The target was the large ribosomal subunit protein uL23, which sits near the exit of the ribosome's polypeptide tunnel.

Target sequence: MSTDHYRILEKPLITEKSTMMLEDGNRVMFQVKRDANKLQIKQAVEKIFNVTVLDVNTLNVKPRQKRFGRNVGFTKASKKAIVTLKDGDKIDFFEGA

The starting binder was a helical minibinder of 81 residues: SLRDERRVERDLREIRELLEILPEKDVSKYMQYLFSYELMRLRFRKAVKAPGAGREIRDLARAARMLLEDTKERLRELAQQ

In silico complex, binder last:
């Protein structure tokens, strides 16, 4: 039994592209811990949102150069997950109700 | 409708501030609020650029107020624990 699933998900990624994934294919995008595997991500989403996950796809996001005032540095490496939900399952959220 | 735009901006800012102090022990509610907040931000950014989006901005003002009130209620409940 995994003990810390809820810390796998860092935040939802909401963009014009990701909202189209939700509308067209019931897929939701999250930023997740870099070392998370697909099973951990699946379990976390199912537990937090009370949904059934059919599939998880992950993508490593490369660090990018970024200016911090007069200094130049790099953004942190991160991992994205695209999670496909069972038909009829939805992420429960406020939408102008 | 500059008034409705100001209402959305004010309420979204307050929601974000409250979410920073919401305990992680209720991770499901925190994530639901954060999801709703980010979705509203996207819709608002798109609507302010679109001509004739007064109804959408008015709907967002109502939705943001409802989310703000629900977030406040959850924080009050946690303060009683």
């Amino acid at each position: 039994m995994s003990t810390d699933h809820y810390r796998i998900l860092e935040k939802p990624l909401i963009t014009e592209k990701s909202t189209m994934m939700l509308e067209d294919g019931n897929r939701v995008m999250f930023q997740v811990k870099r070392d998370a595997n697909k099973l951990q991500i699946k379990q976390a989403v199912e537990k937090i949102f009370n949904v059934t996950v059919l599939d998880v796809n992950t993508l490593n996001v490369k660090p990018r150069q970024k200016r911090f005032g007069r200094n130049v540095g790099f953004t942190k490496a991160s991992k994205k997950a695209i999670v496909t939900l069972k038909d009829g399952d939805k992420i429960d959220f406020f939408e102008g109700a | 409708s500059l008034r409705d735009e100001r209402r959305v901006e004010r309420d979204l800012r307050e929601i974000r501030e409250l979410l920073e102090i919401l305990p992680e022990k209720d991770v499901s509610k925190y994530m639901q609020y954060l999801f709703s907040y980010e979705l509203m931000r996207l819709r608002f950014r798109k609507a302010v650029k679109a001509p004739g989006a007064g109804r959408e901005i008015r709907d967002l003002a109502r939705a943001a107020r409802m989310l703000l009130e629900d977030t406040k209620e959850r924080l009050r409940e946690l303060a009683q624990q």

The site on the target was largely hydrophobic. Pro12, Ile14, Val28, Ile91 and Phe93 formed its middle, with Tyr6, Ile48 and Phe49 on one side, Glu16 on another, and Phe94 in a loop near the C-terminus. The binder lay against it mainly through helix 2, with helix 3 reaching the C-terminal loop. All the structures and binding effects described here came from computation rather than measurement. Each mutant was compared with the parent, meaning the best design up to that point, initially the starting binder.

Changing binder Leu39 to Arg was predicted to be neutral. In the parent, this helix 2 leucine rested against target Ile14 and Phe93, and arginine reached the same residues. Its aliphatic stem probably stood in for the leucine, which would explain how a charged residue was tolerated beside hydrophobic partners. The mutation was not kept.

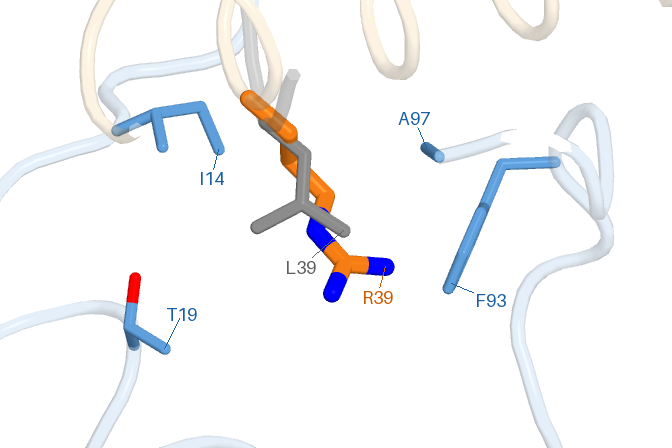
Binder Leu39 to Arg near target Ile14, Thr19 and Phe93, with the old side chain in gray, the new one in orange and target residues in blue. These views use one predicted model apiece and draw its polar contacts as dashes; the text follows the consensus of the predictions, so the two can differ.

Gln32 to Leu, also in helix 2, was predicted to be tolerated, with no gain. The glutamine had lain against target Asp92, whereas leucine met target Phe49. Exchanging a polar contact for a hydrophobic one seemed an even trade, and Gln32 stayed.

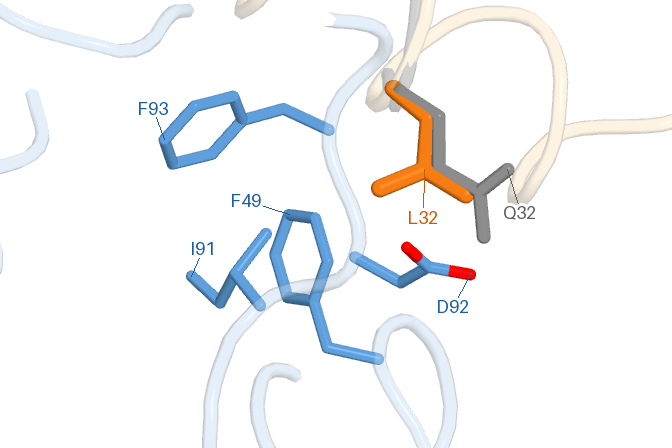
Binder Gln32 to Leu, with target Phe49, Ile91, Asp92 and Phe93.

The next mutant combined Ser28 to Phe, Tyr33 to Phe and Lys46 to Glu, all in helix 2, and was predicted to weaken binding greatly. In the parent, Ser28 hydrogen bonded to the backbone of target Ile48, Tyr33 grazed target Phe94, and Lys46 lay against target Glu16. The mutant could not be placed reliably, so its contacts were unknown. Phenylalanine cannot make the serine's side-chain hydrogen bond, and a glutamate might have repelled Glu16, but neither effect was isolated.

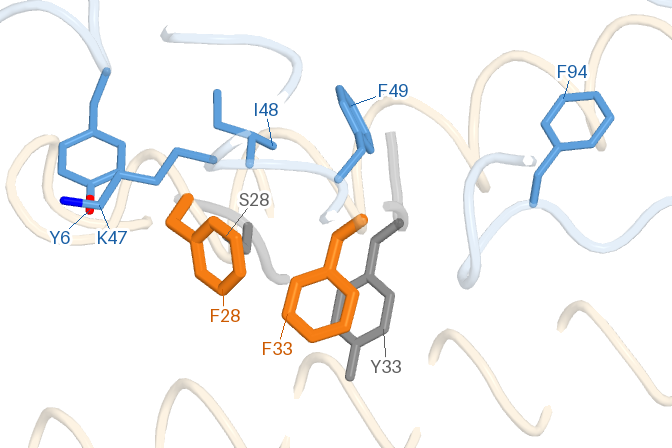
Binder Ser28 to Phe and Tyr33 to Phe, near target Tyr6, Ile48, Phe49 and Phe94.

Met31 to Asp, Gln32 to Asn and Leu67 to Ile were together predicted to be severely damaging. Binder Met31 had nestled among target Leu9, Lys11, Ile48 and Phe49, while Gln32 met target Asp92 and Leu67, in helix 3, met target Phe94. No dependable complex emerged. Burying a short, charged aspartate among mostly nonpolar neighbours was a likely cost, although the other mutations could have contributed.

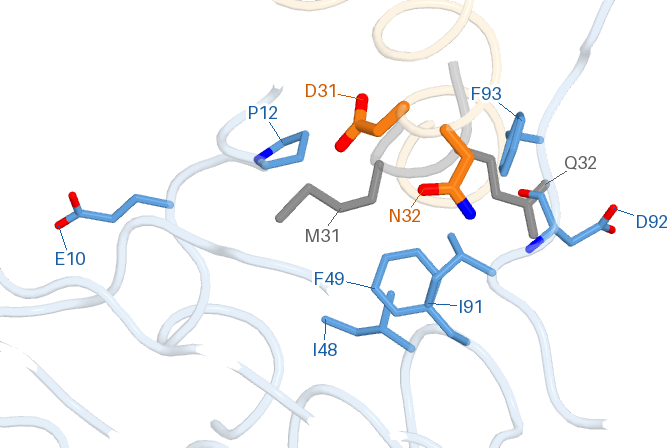
Binder Met31 to Asp and Gln32 to Asn, overlaid on the parent's pose, with target Ile48, Phe49 and Asp92.

With Leu67 to Pro alone, the modelled interface deteriorated. Leucine had pressed against target Phe94, but proline only brushed it, and binder Asp70 lost its contact with that ring too. Proline lacks the backbone NH that a helix uses for hydrogen bonding, so it may have disturbed helix 3 as well as removing hydrophobic surface.

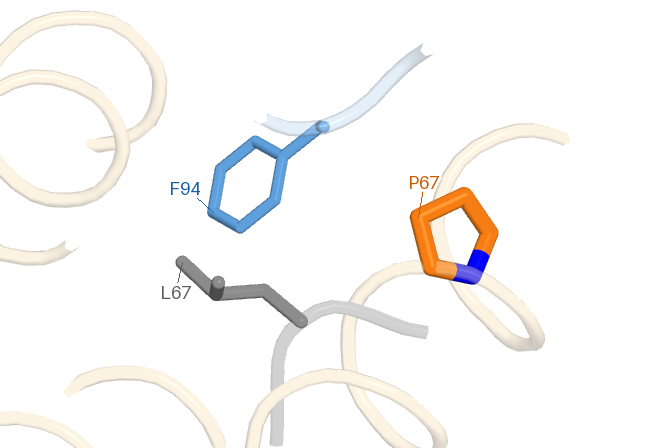
Binder Leu67 to Pro beside target Phe94, with the parent overlaid on the mutant's pose.

Met31 to Arg was predicted to impair binding drastically. The methionine's fit against target Leu9, Lys11, Ile48 and Phe49 gave way to a model too uncertain to read. As a single mutation, this tied the loss to binder position 31. Arginine is long and flexible like methionine, but its bulky, charged tip presumably could not be accommodated there.

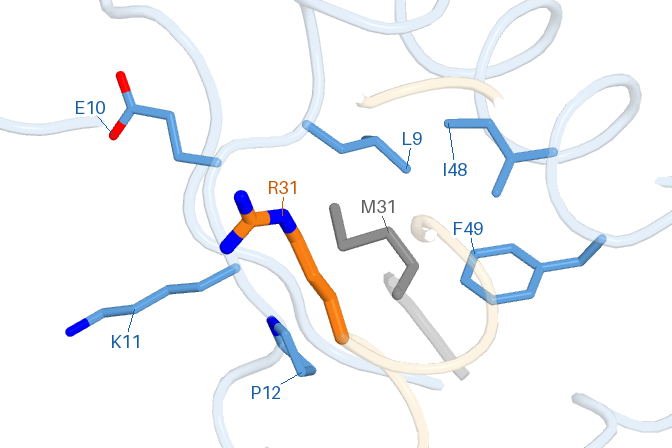
Binder Met31 to Arg, superimposed on the parent's pose, among target Leu9, Lys11, Ile48 and Phe49.

A mutant carrying Ser28 to Tyr, Met31 to Val and Ser36 to Ile was predicted to be highly deleterious. Both binder serines had hydrogen bonded to the target backbone, Ser28 at Ile48 and Ser36 at Phe94, and the mutant had no trustworthy placement. Larger residues may have crowded these close approaches, while valine would reach less far than Met31. The blame could not be divided among them.

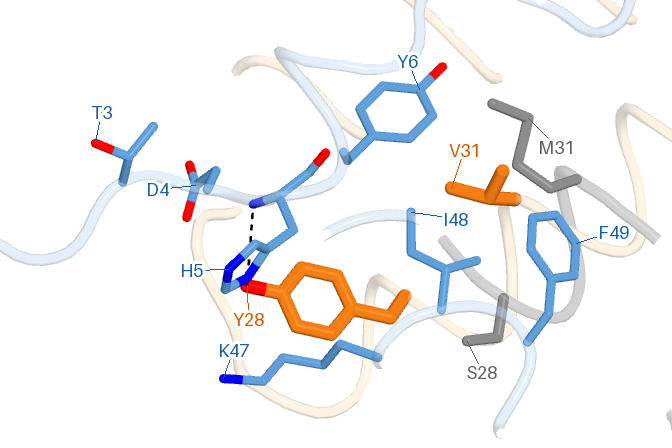
Binder Met31 to Val and Ser28 to Tyr, with target Tyr6, Lys47, Ile48 and Phe49.

For Ser28 to Met, Arg43 to Leu and Asp70 to Gly, the prediction was much weaker binding. Besides the hydrogen bond from Ser28 to target Ile48, the parent had a glancing contact from Arg43 to target Glu95 and a fuller one from Asp70 to target Phe94. What replaced them was unresolved. Losing the serine hydroxyl and loosening helix 3 with glycine were both plausible causes.

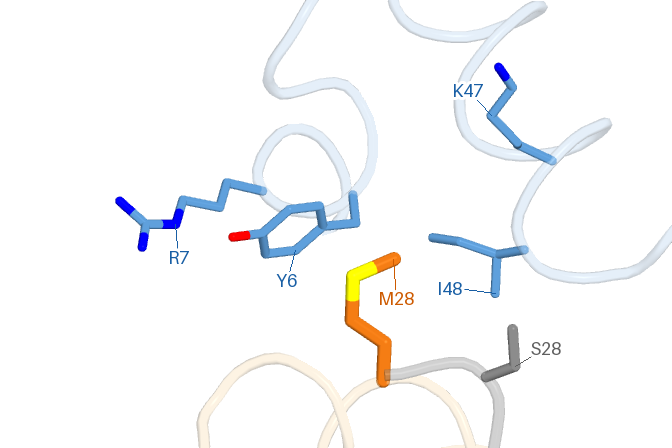
Binder Ser28 to Met, placed on the parent's pose, near target Tyr6, Arg7, Lys47 and Ile48.

Ser36 to Ile, Arg43 to Tyr and Asp70 to Phe were jointly predicted to be very damaging. The original residues all faced the target's C-terminal loop, at Phe94 or Glu95, and the mutant found no convincing position. Isoleucine removed a hydroxyl that had bonded to the loop's backbone, and the new side chains together may have been too bulky. Extra hydrophobicity near Phe94 was evidently not sufficient.

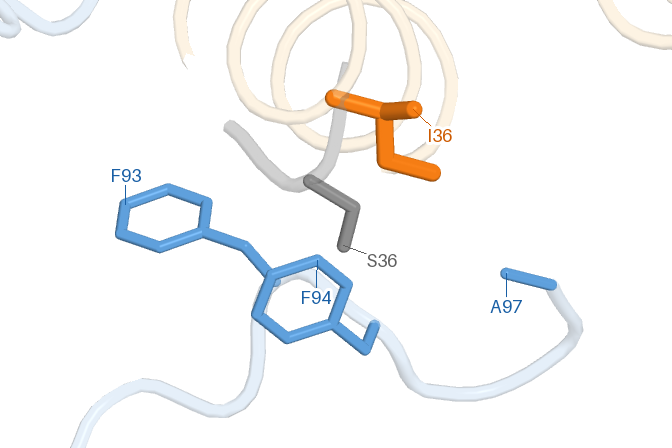
Binder Ser36 to Ile, with target Phe93, Phe94 and Ala97.

Combining Ser28 to Ala, Gln32 to Tyr and Leu67 to Pro was predicted to impair binding severely. These positions had touched target Ile48, Asp92 and Phe94, respectively, but no new contacts could be assigned. The proline had already been deleterious alone, and the larger loss here suggested that one or both of the other mutations added to it.

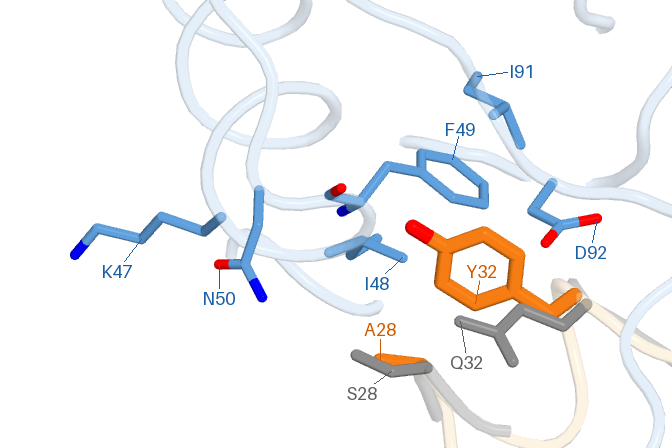
Binder Gln32 to Tyr and Ser28 to Ala, near target Ile48, Phe49 and Asp92.

Phe35 to Asp, Met40 to Ile and Lys46 to Gln made a mutant predicted to be strongly deleterious. Binder Phe35 had occupied the middle of the site, against target Pro12, Ile14, Val28, Ile91 and Phe93. Met40 had only skimmed target Phe94, and Lys46 had met target Glu16. The mutant's pose was uncertain, but replacing the central aromatic ring with a small carboxylate was the most obvious suspect.

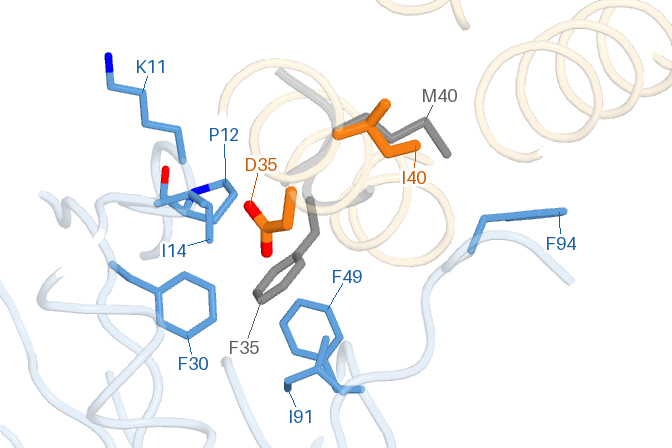
Binder Phe35 to Asp and Met40 to Ile, overlaid on the parent's pose, with target Pro12, Ile14, Ile91 and Phe94.

Leu39 to Met was predicted to strengthen binding greatly. Leucine had touched target Ile14 and Phe93; methionine kept Ile14 and reached Thr19 instead of Phe93. Elsewhere, binder Ser36 gained a hydrogen bond to target Asp92. An unbranched, uncharged chain may have fitted this surface better than either branched leucine or charged arginine, though the contacts alone did not explain so large a gain. This mutant became the parent.

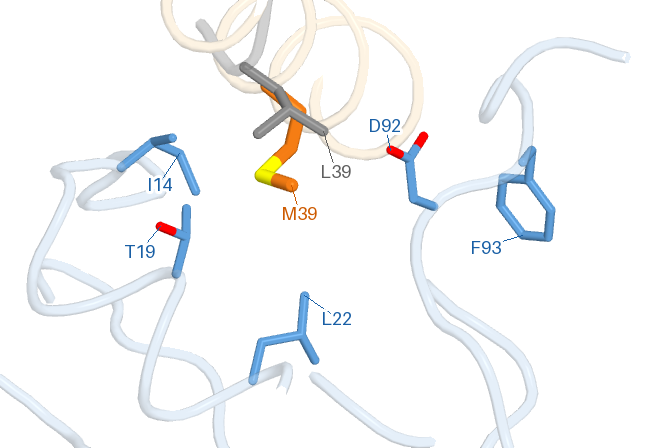
Binder Leu39 to Met, with target Ile14, Thr19, Asp92 and Phe93.

On that background, Met40 to Ala was predicted to weaken binding. In the new parent, Met40 sat against target Phe94, whereas alanine made no consistent target contact. Binder Tyr33 and Ser36 also stopped packing against Phe94, and Ser36 exchanged its hydrogen bond to target Asp92 for one to the backbone of target Phe93. The long methionine probably helped hold the Phe94 ring against the binder, and it was retained.

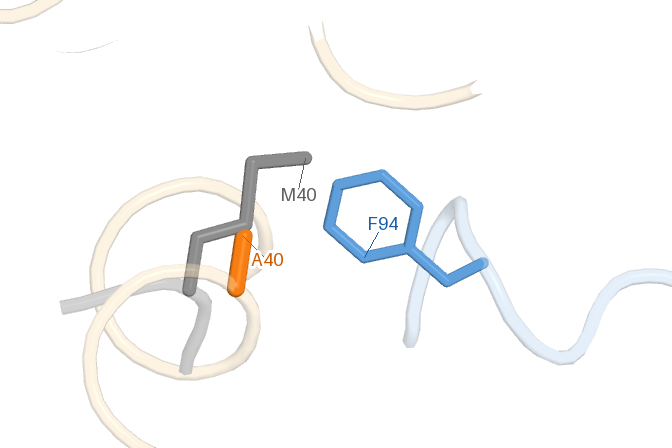
Binder Met40 to Ala beside target Phe94.

When Leu34 to Tyr, Arg62 to Lys and Met66 to Ala were introduced together, the modelled interface deteriorated sharply. Leu34 in helix 2 had covered target Lys11 and Pro12, but tyrosine merely grazed target Glu10. In helix 3, Arg62 had met target Ala97 and Met66 had met target Phe94, and neither replacement held a stable contact. Binder Phe35 and Ser36 also lost target Asp92, and binder Asp70 lost Phe94. Packing thus suffered along both helices, with no single mutation identifiable as the cause.

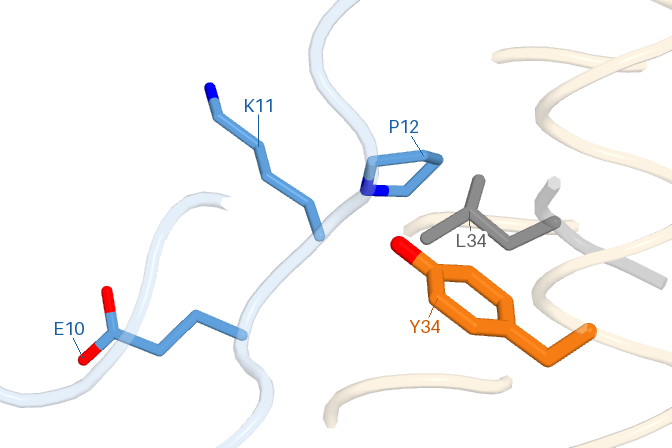
Binder Leu34 to Tyr, with target Glu10, Lys11 and Pro12.

Pro23 to Lys, Leu42 to Phe and Asp70 to Met were together predicted to be beneficial. Pro23 in helix 1 had no lasting target contact, while Lys23 hydrogen bonded through its backbone to target Arg7. Phe42 covered the same target residues as leucine had (Ile14, Thr15, Glu16 and Thr19) with a broader side chain. Met70 stayed against target Phe94, offering the ring a nonpolar neighbour in place of a carboxylate.

Other contacts shifted as well. Binder Val27 gained target Thr3, Phe35 moved from target Asp92 to Phe93, Ser36 switched its hydrogen bond from target Asp92 to the Phe94 backbone, and Tyr33 lost its packing against that residue. Better hydrophobic coverage was a reasonable explanation, but no mutation could be credited individually. All three were carried forward with Met39 as the new parent.

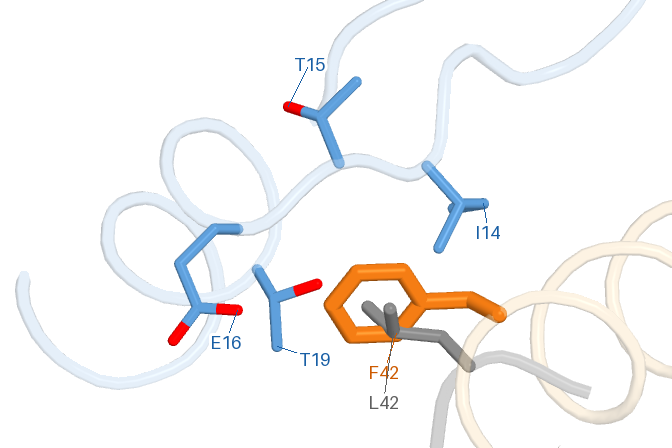
Binder Leu42 to Phe, with target Ile14, Thr15, Glu16 and Thr19.

Met31 to Ala was predicted to be deleterious. Methionine had spanned target Leu9, Glu10, Lys11, Ile48 and Phe49, and alanine retained only Ile48. The hydrogen bond from binder Lys23 to target Arg7 disappeared, while binder Phe35 and Ser36 shifted toward target Asp92. Taken with the arginine result, this suggested that position 31 needed both reach and nonpolar character, and the parent kept its methionine.

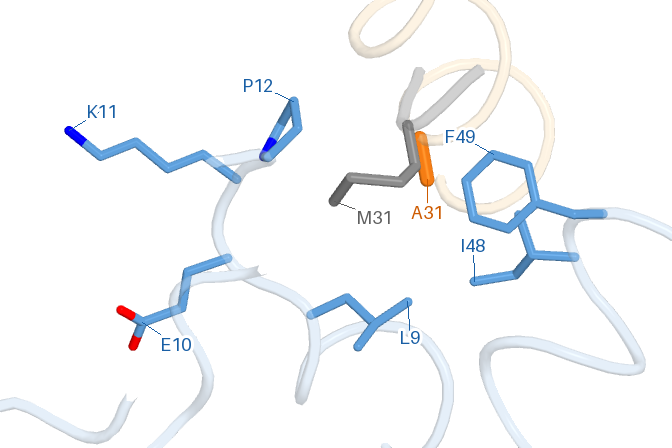
Binder Met31 to Ala among target Leu9, Glu10, Lys11, Ile48 and Phe49.

Phe35 to Tyr was predicted to be neutral. The ring still met target Pro12, Ile14, Phe30, Phe49 and Ile91, giving up Val28 and Phe93 and adding Asp92. Among the changes around it, binder Gln32 gained target Ile48 and Ala63 gained target Phe94, while Lys23 lost target Arg7 and Val27 lost target Thr3. Preserving the aromatic ring was apparently enough, and the hydroxyl brought no net benefit, so Phe35 remained.

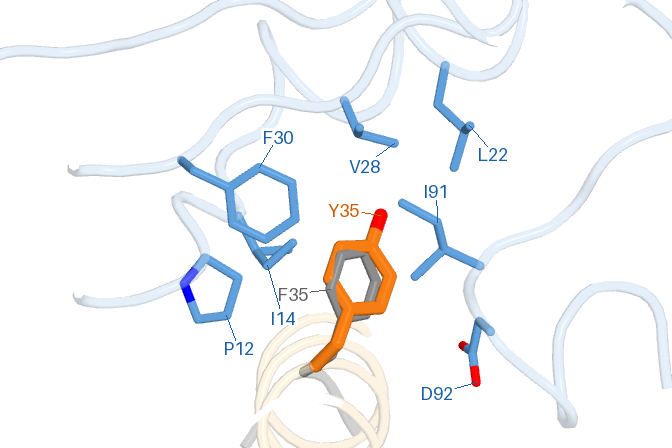
Binder Phe35 to Tyr, with target Pro12, Ile14, Val28, Phe30, Ile91 and Asp92.

The best design of the series therefore carried Pro23 to Lys, Leu39 to Met, Leu42 to Phe and Asp70 to Met. It was predicted to bind far better than the starting binder, and its interface was modelled with confidence.

Its sequence: SLRDERRVERDLREIRELLEILKEKDVSKYMQYLFSYEMMRFRFRKAVKAPGAGREIRDLARAARMLLEMTKERLRELAQQ

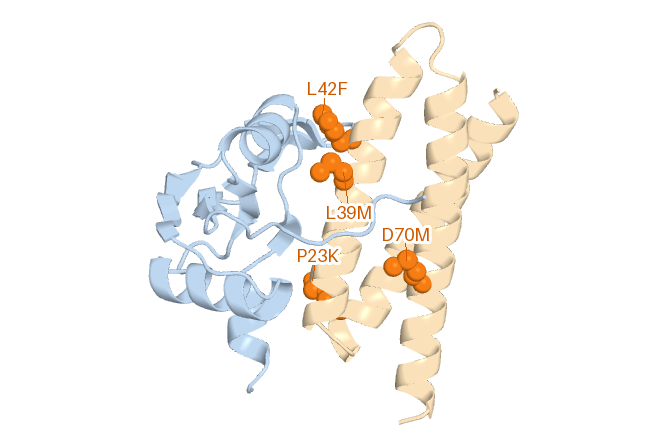
The whole final complex, with the target in pale blue, the binder in pale orange and the side chains that differ from the start as orange spheres.

Overall, the predictions favored a binder that laid a mostly hydrophobic helix across the site. They called for a long nonpolar side chain at position 31, against target Leu9, Ile48 and Phe49, and accepted either Phe or Tyr at the central position 35. Methionine at 39, beside target Ile14, was the only gain traced to a single mutation. Binder Leu34 and Phe42 extended this face, although neither position was tested alone. Around target Phe94, the favored arrangement was a nonpolar cradle of binder Met40, Met66, Leu67 and Met70, with direct evidence for positions 40 and 67.

The best design's polar contacts were less well tested. Binder Ser36 and Gln32 hydrogen bonded to the target backbone at Phe94 and Ile48, respectively, the backbone of Lys23 bonded to target Arg7, and Lys46 formed a salt bridge with target Glu16. The predictions argued against charge or a much shorter side chain at binder position 31, truncation at 40, and proline at 67. Every mutant that replaced Ser28, Ser36 or Lys46, or put aspartate at 35, was also predicted to bind much more weakly, but those mutations always came with others, so they were grounds for caution rather than firm rules.